The target was glutaredoxin from Thioalkalivibrio sp.

Target sequence: MRFQVYLTQFCPYCQLARELLDRLGYEYQAIHVELEPHERRVMEERSGRTSVPQIFLDDTHIGGYDDLAALHRSGGLSRLVDAARGPEA

Starting nanobody binder, numbered sequentially along the chain: EVQLLESGGGLVQPGGSLRLSCAASGRTSSIHMMGWFRQAPGKGREFVATIRWSGGNTYYGDSVKGRFTISRDNSKNTAYLQMNSLRAEDTAVYYCAASDLPVGTTRLSALYDYWGQGTQVTVSS

Predicted structure:
């Protein structure tokens, strides 16, 4: 299970997303799209969106910061994490 | 509580098309995502497609990408699955599922709390 955050260096909503994941103790891979044009293309294909941040847990698309925050407030982020861990292997 | 009713299944020849419908009723304002899963005889349940209710973001299983299209009509609380270029391996019971979890899209069946009874799709010559 891995969070991925597509982001740019000077992006306030990207910073808010990283801070939320950090506060909750979730590790994530930061994918900088300003330096990697192919990563921007991958983000757009996976999310159907052109804006940053875009946040994934494995192949589940959460959305941008507002989506991540809403999911967290509903208790749904912990439910998603539990489902993504799956049955104990 | 949300109730889901699938329709549009049937018998079709290979290469043909079908359109499935899933009508939602009950507390439909809580729906954030609707999708389709399928189960062939002797196999496990397979993710087919899902659509985020707001914004219309879609996600498809690899076996149907490019052939199937999921869409929605929020005014009718209905999701559709347009199935083109049908093959024998598409034969299955197709289940509509819905989630009130505010996530963009997911293939994880555990996150769908509401399920229809299924509609049979048979692709045979």
């Amino acid at each position: 299970m891995r969070f991925q955050v597509y982001l740019t260096q000077f992006c306030p909503y990207c910073q808010l997303a990283r801070e939320l994941l950090d506060r909750l103790g979730y590790e994530y891979q930061a994918i900088h799209v300003e330096l990697e044009p192919h990563e921007r293309r991958v983000m757009e294909e996976r999310s159907g969106r052109t804006s940053v941040p875009q946040i994934f847990l494995d192949d589940t698309h959460i959305g941008g910061y507002d989506d991540l925050a809403a999911l967290h407030r509903s208790g749904g982020l912990s439910r998603l994490v539990d489902a993504a861990r799956g049955p104990e292997a | 509580e949300v109730q889901l009713l699938e329709s549009g299944g049937g018998l079709v020849q290979p290469g043909g098309s079908l359109r499935l419908s899933c009508a939602a009723s009950g507390r439909t304002s809580s729906i954030h995502m609707m999708g389709w899963f399928r189960q062939a005889p002797g196999k496990g349940r397979e993710f087919v497609a899902t659509i985020r209710w707001s914004g219309g973001n879609t996600y498809y299983g690899d076996s149907v990408k490019g052939r199937f299209t999921i869409s929605r009509d929020n005014s009718k609380n209905t999701a559709y699955l347009q199935m083109n270029s049908l093959r024998a391996e598409d034969t299955a019971v197709y289940y509509c599922a819905a989630s009130d979890l505010p996530v963009g899209t997911t293939r994880l069946s555990a996150l769908y709390d509401y399920w229809g009874q299924g509609t049979q799709v048979t692709v045979s010559s």

All structures and binding outcomes described here were computed, not measured.

With Arg107→Lys + Leu111→Trp, the binder's predicted hold on the target loosened sharply. In the parent, here the starting design, CDR3 Arg107 formed a salt bridge with target Asp59, and Leu111 lay against target Arg79, Leu80 and Ala83. The mutant could not be placed reliably and was dropped. Lysine preserved the charge, so crowding by tryptophan seemed the likelier problem.

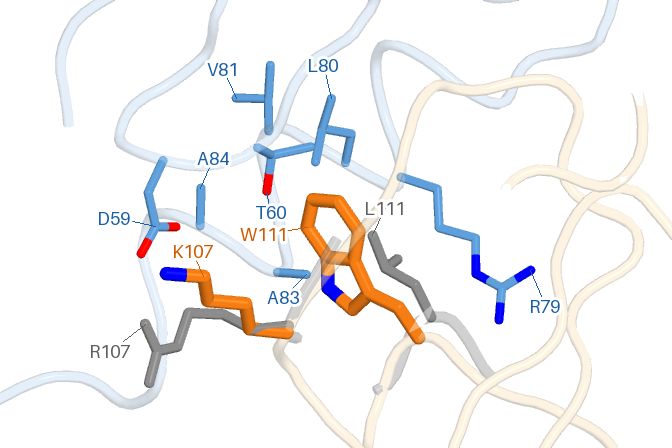
Arg107→Lys + Leu111→Trp on the parent's pose, with old side chains gray, new ones orange and target residues, including Asp59, Arg79 and Leu80, blue. Dashes in these pictures mark polar contacts in a single prediction; some don't hold up in repeat predictions, and the text doesn't count them.

Leu101→Arg + Leu111→Gln was assessed, and the binder was predicted to underperform the parent by far. CDR3 Leu101 had rested on target Leu71 and Gly76, and Leu111 on the helix around target Leu80. No dependable binding mode emerged, perhaps because both nonpolar contacts were handed to polar side chains. The parent was kept.

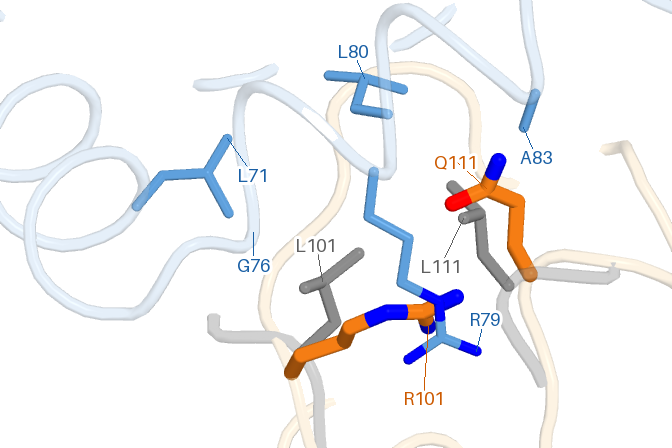
Leu101→Arg + Leu111→Gln on the parent's pose, near target Leu71, Gly76, Arg79 and Leu80.

For the binder carrying Arg52→Asn + Arg107→Lys, modelled association was favored over the parent. CDR2 Arg52 had paired with target Asp67 but also sat near the like charge of target Arg49; Asn52 made no lasting contact. Lys107 kept the salt bridge to target Asp59. Binder Tyr59 and Val103 gained packing on target Asp59 and Thr60, respectively, while binder Gly104 lost a backbone hydrogen bond to target Ile62. Relief of repulsion may have helped, though neither mutation was tested alone. This mutant became the parent.

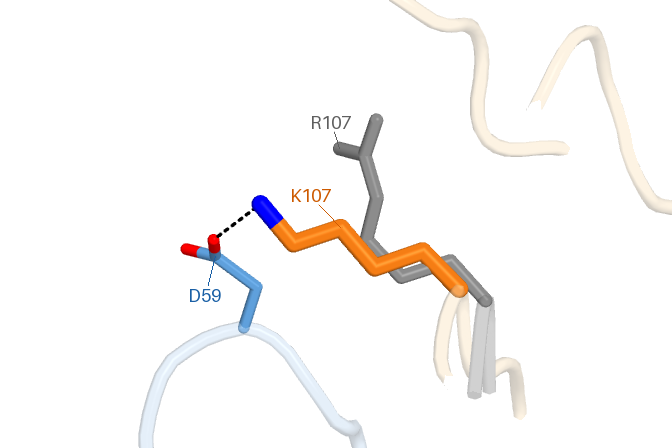
Arg107→Lys beside target Asp59.

Asn57→Thr + Leu108→Gly was predicted to be far worse. CDR2 Asn57 had hydrogen-bonded to the backbone of target Ser47, and CDR3 Leu108 had covered target Ala83 and Ala84. The mutant's placement was uncertain, but threonine may have been too short for that bond, and glycine had no side chain to pack. Neither was retained.

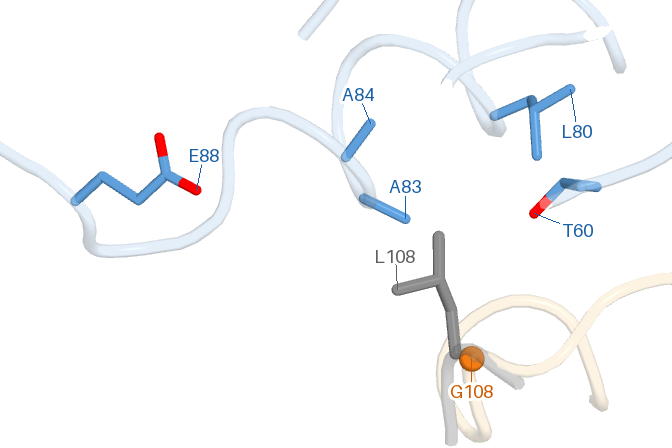
Leu108→Gly near target Ala83, Ala84 and Glu88.

For Gly104→Tyr, binding was expected to rise greatly. This CDR3 glycine had offered only a backbone hydrogen bond to target His61. Tyrosine kept it, packed against target Arg49, His61, Ile62, Gly63 and Asp67, and hydrogen-bonded to that aspartate. The ring apparently filled unused surface, with a hydroxyl suited to its polar edge. The mutant became the parent.

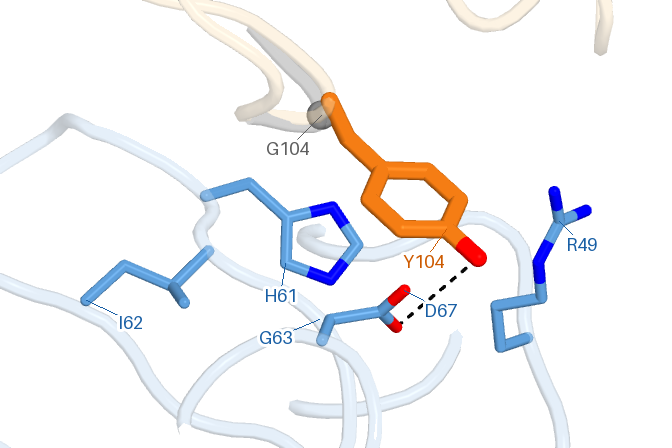
Gly104→Tyr among target Arg49, His61, Ile62, Gly63 and Asp67.

The Tyr59→Phe + Pro102→Asp mutations left predicted affinity about the same. CDR2 Phe59 leaned on target Asp59 as tyrosine had, suggesting that the hydroxyl was dispensable. CDR3 Pro102 had packed against target Leu71, which Asp102 only grazed, so that contact seemed minor. The parent stayed.

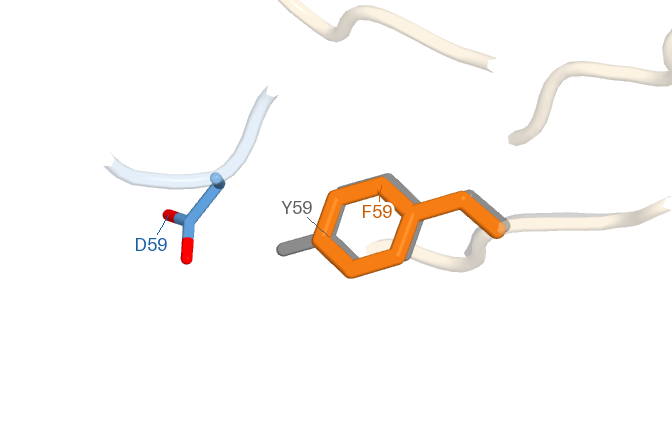
Tyr59→Phe beside target Asp59.

With Val103→Thr + Asp113→Asn, both in CDR3, the modelled hold loosened greatly. Val103 had touched target Thr60, Ile62 and Leu71, whereas the similarly sized but polar threonine retained only Leu71. Asp113 had formed a salt bridge with target Arg79, which neutral asparagine scarcely reached. Either loss could have been responsible, and the mutant was dropped.

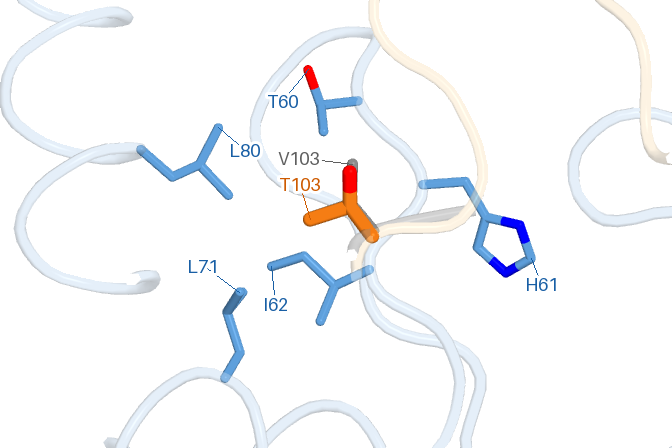
Val103→Thr near target Thr60, Ile62 and Leu71.

When Leu101→Asp + Leu111→Asp was assessed, the binder fell far below the parent in predicted binding. The leucines had covered target Leu71, Gly76, Arg79, Leu80 and Ala83, with the Leu111 backbone also hydrogen-bonding to target Arg79. No convincing complex was found. Short, charged aspartates were probably costly to bury on this largely nonpolar surface, and the leucines stayed.

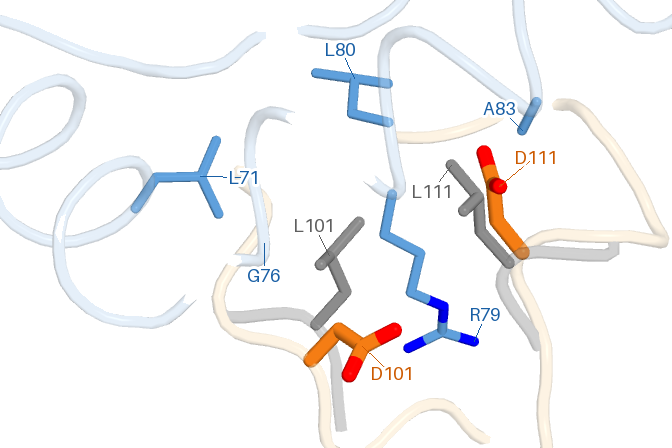
Leu101→Asp + Leu111→Asp on the parent's pose, near target Leu71, Arg79, Leu80 and Ala83.

For the binder carrying Leu101→Lys + Tyr104→Lys, computed association was strongly disfavored relative to the parent, which was kept. Lysines replaced the leucine on target Leu71 and the ring spanning target Arg49, His61 and Asp67. Their own contacts could not be established. Lost packing was a plausible cause, perhaps compounded by repulsion from target arginines.

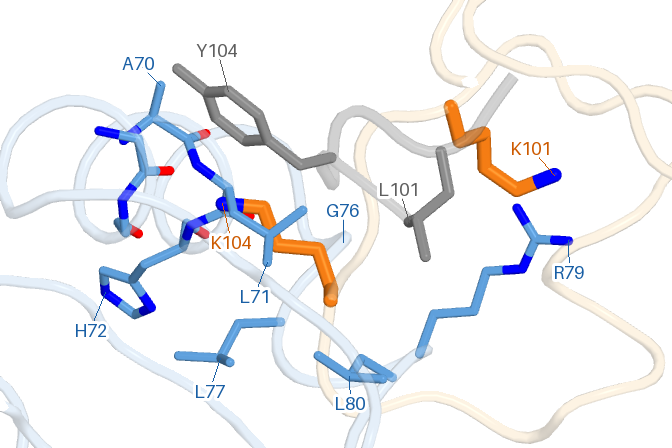
Leu101→Lys + Tyr104→Lys on the parent's pose, with target Asp67, Leu71, Gly76 and Arg79.

Met33→Val made no appreciable difference to predicted binding. Neither residue at this CDR1 position touched the target consistently, which fit the outcome. Binder Val103 lost its packing on target Ile62 without evident cost. The mutation was not carried forward.

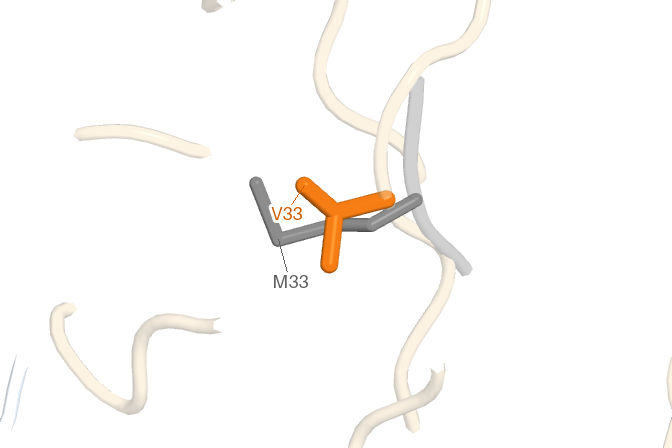
Met33→Val, with no target residue close enough to be drawn.

For Asp100→Asn + Lys107→Arg, binding was expected to rise. CDR3 position 100 had no stable target contact before or after. Arg107 still packed against target Asp59 but lacked the lysine's salt bridge. The backbone of binder Ala110 gained a hydrogen bond to target Glu88, while binder Tyr104 lost contact with target Ile62. These mixed changes did not clearly explain the gain. The mutant became the parent.

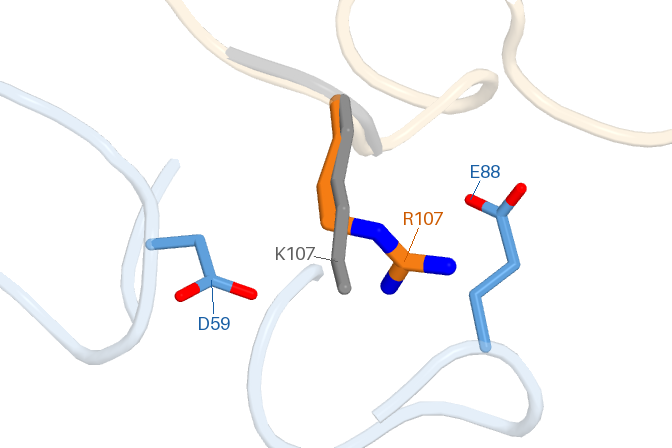
Lys107→Arg with target Asp59 and Glu88.

The Thr106→Asp + Leu108→Lys mutations severely compromised predicted affinity. CDR3 Thr106 had both packed against and hydrogen-bonded to target Thr60, and Leu108 had lain across target Ala83, Ala84 and Glu88. The mutant had no well-defined position on the target and was dropped. Charged groups may have been poorly accommodated at these close contacts.

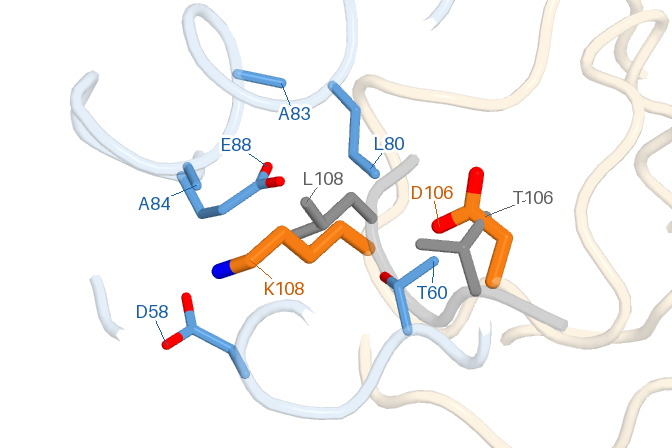
Thr106→Asp + Leu108→Lys near target Asp58, Thr60, Ala84 and Glu88.

With Thr106→Pro + Arg107→Tyr, the predicted hold became far looser. The parent residues had engaged target Thr60 and Asp59, respectively; the new contacts were unresolved. Proline removed a hydroxyl and may have distorted the backbone beside the segment paired with target His61, while tyrosine removed a positive charge near the aspartate. The parent stayed.

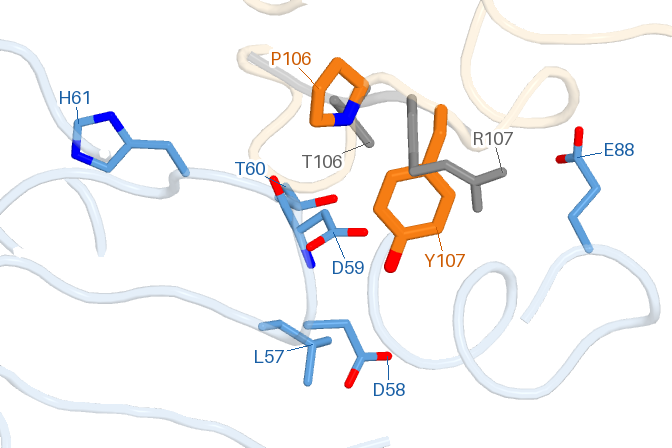
Thr106→Pro + Arg107→Tyr on the parent's pose, near target Asp59, Thr60 and His61.

Leu101→Asn + Val103→Glu was assessed, and the modelled binder greatly underperformed the parent. Both original side chains had met target Leu71, with Val103 also reaching the strand at target Thr60. No trustworthy arrangement was obtained, possibly because an amide and a carboxylate could not replace this hydrophobic cluster. The mutant was set aside.

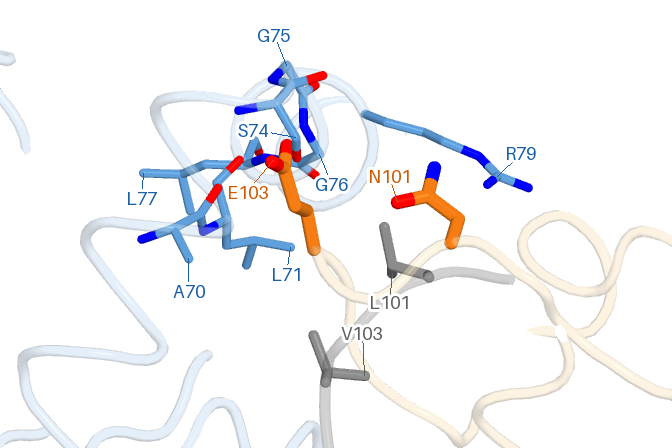
Leu101→Asn + Val103→Glu on the parent's pose, near target Leu71, Ser74 and Gly76.

For the binder carrying Tyr104→Thr, predicted association was heavily disfavored relative to the parent. Threonine kept the backbone bond and packing with target His61 and added another hydrogen bond to it, but lost the contacts with target Arg49, Gly63 and Asp67. As with glycine, a small residue apparently could not match the ring's reach. Tyrosine was retained.

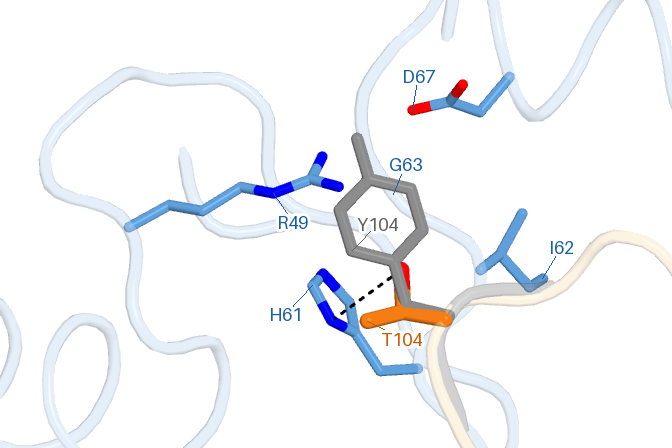
Tyr104→Thr among target Arg49, His61, Gly63 and Asp67.

Leu101→Glu came out far worse in the prediction. Glutamate traded packing on target Leu71 and Gly76 for a hydrogen bond to target Ser74 and a salt bridge with target Arg79. Binder Ser109 and Ala110 also lost their hydrogen bonds to target Glu88. This single mutation suggested that new polar bonds could not repay the loss of nonpolar packing and the disturbance along the loop. Leucine stayed.

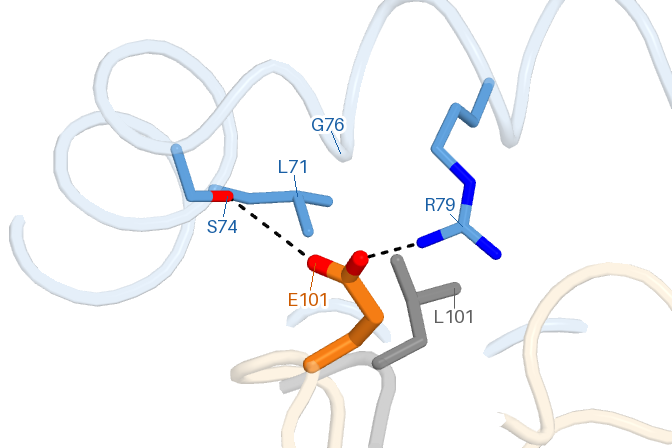
Leu101→Glu with target Leu71, Ser74, Gly76 and Arg79.

For Leu108→Phe + Tyr112→Glu, binding was expected to fall steeply. Leu108 had fitted against target Ala83, Ala84 and Glu88, whereas CDR3 Tyr112 had only brushed target Arg79. Phenylalanine may have been too bulky, or Tyr112 may have supported the loop, but without a reliable complex the cause remained open. The parent was kept.

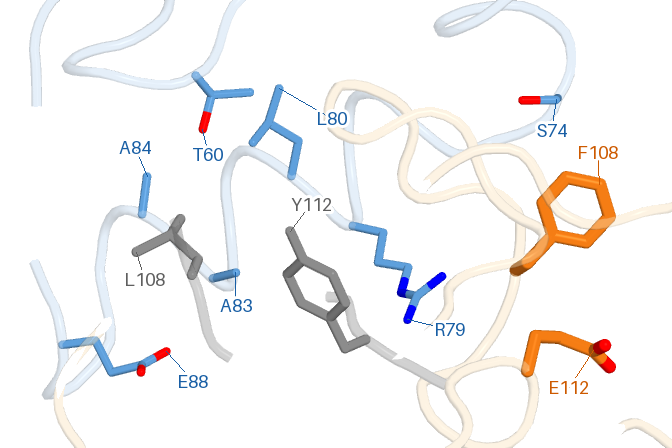
Leu108→Phe + Tyr112→Glu on the parent's pose, near target Arg79, Ala83, Ala84 and Glu88.

The Leu101→Trp + Leu111→His mutations greatly compromised predicted affinity. Rings replaced the leucines that had sat on target Leu71, Gly76, Arg79, Leu80 and Ala83, and no clear binding mode remained. Tryptophan's bulk or histidine's shape and polarity may have spoiled the fit. The mutant was dropped.

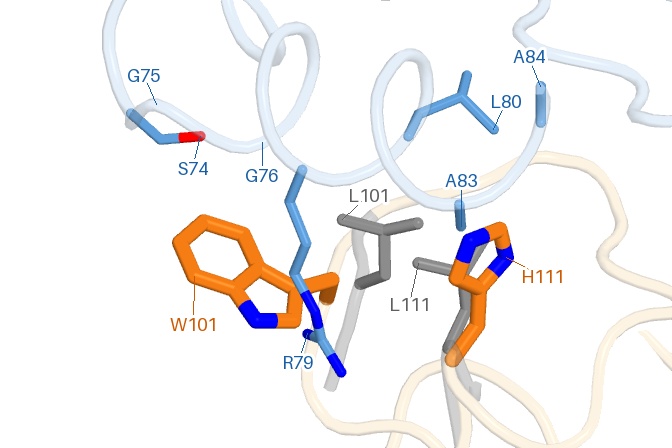
Leu101→Trp + Leu111→His on the parent's pose, near target Gly76, Arg79, Leu80 and Ala83.

The best design overall carried Arg52→Asn + Asp100→Asn + Gly104→Tyr, with position 107 back at its original arginine. It was predicted to bind far better than the starting design, and its interface was modelled with confidence.

Final sequence: EVQLLESGGGLVQPGGSLRLSCAASGRTSSIHMMGWFRQAPGKGREFVATINWSGGNTYYGDSVKGRFTISRDNSKNTAYLQMNSLRAEDTAVYYCAASNLPVYTTRLSALYDYWGQGTQVTVSS

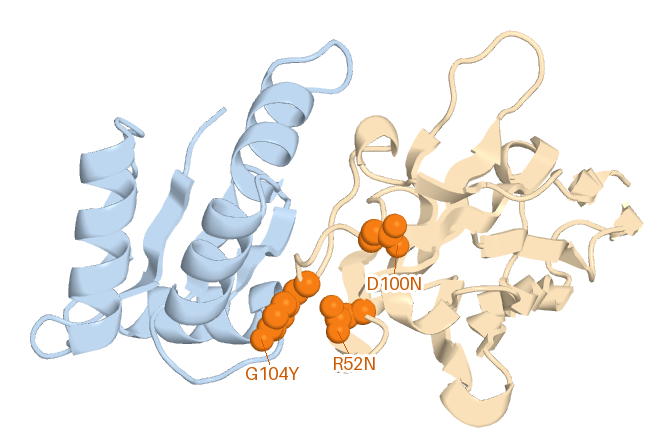
The whole final complex, with the target pale blue, the binder pale orange and the side chains of binder Asn52, Asn100 and Tyr104 as orange spheres.

The predictions favored an interface carried mainly by CDR3, with the backbone of binder residues 104 and 105 paired to the target strand at His61. The clearest single gain came from tyrosine at binder position 104, which reached target Arg49, Gly63 and Asp67. On the neighboring surface, they favored medium-sized aliphatic side chains: Leu101 and Val103 at target Leu71, Leu111 at target Leu80, and Leu108 at target Ala83 and Ala84. Of these, only Leu101 was tested alone.

Around that core, the favored designs kept binder Asn57 at target Ser47, Thr106 at target Thr60, a basic residue 107 at target Asp59, and acidic Asp113 at target Arg79. Support for these, and for neutral residues at binder positions 52 and 100, came only from paired mutations. Binder positions 33, 59 and 102 tolerated the changes tried. The predictions disfavored glycine or threonine at 104 and mutants that put charged, polar or aromatic side chains in the aliphatic core, even when a new salt bridge formed.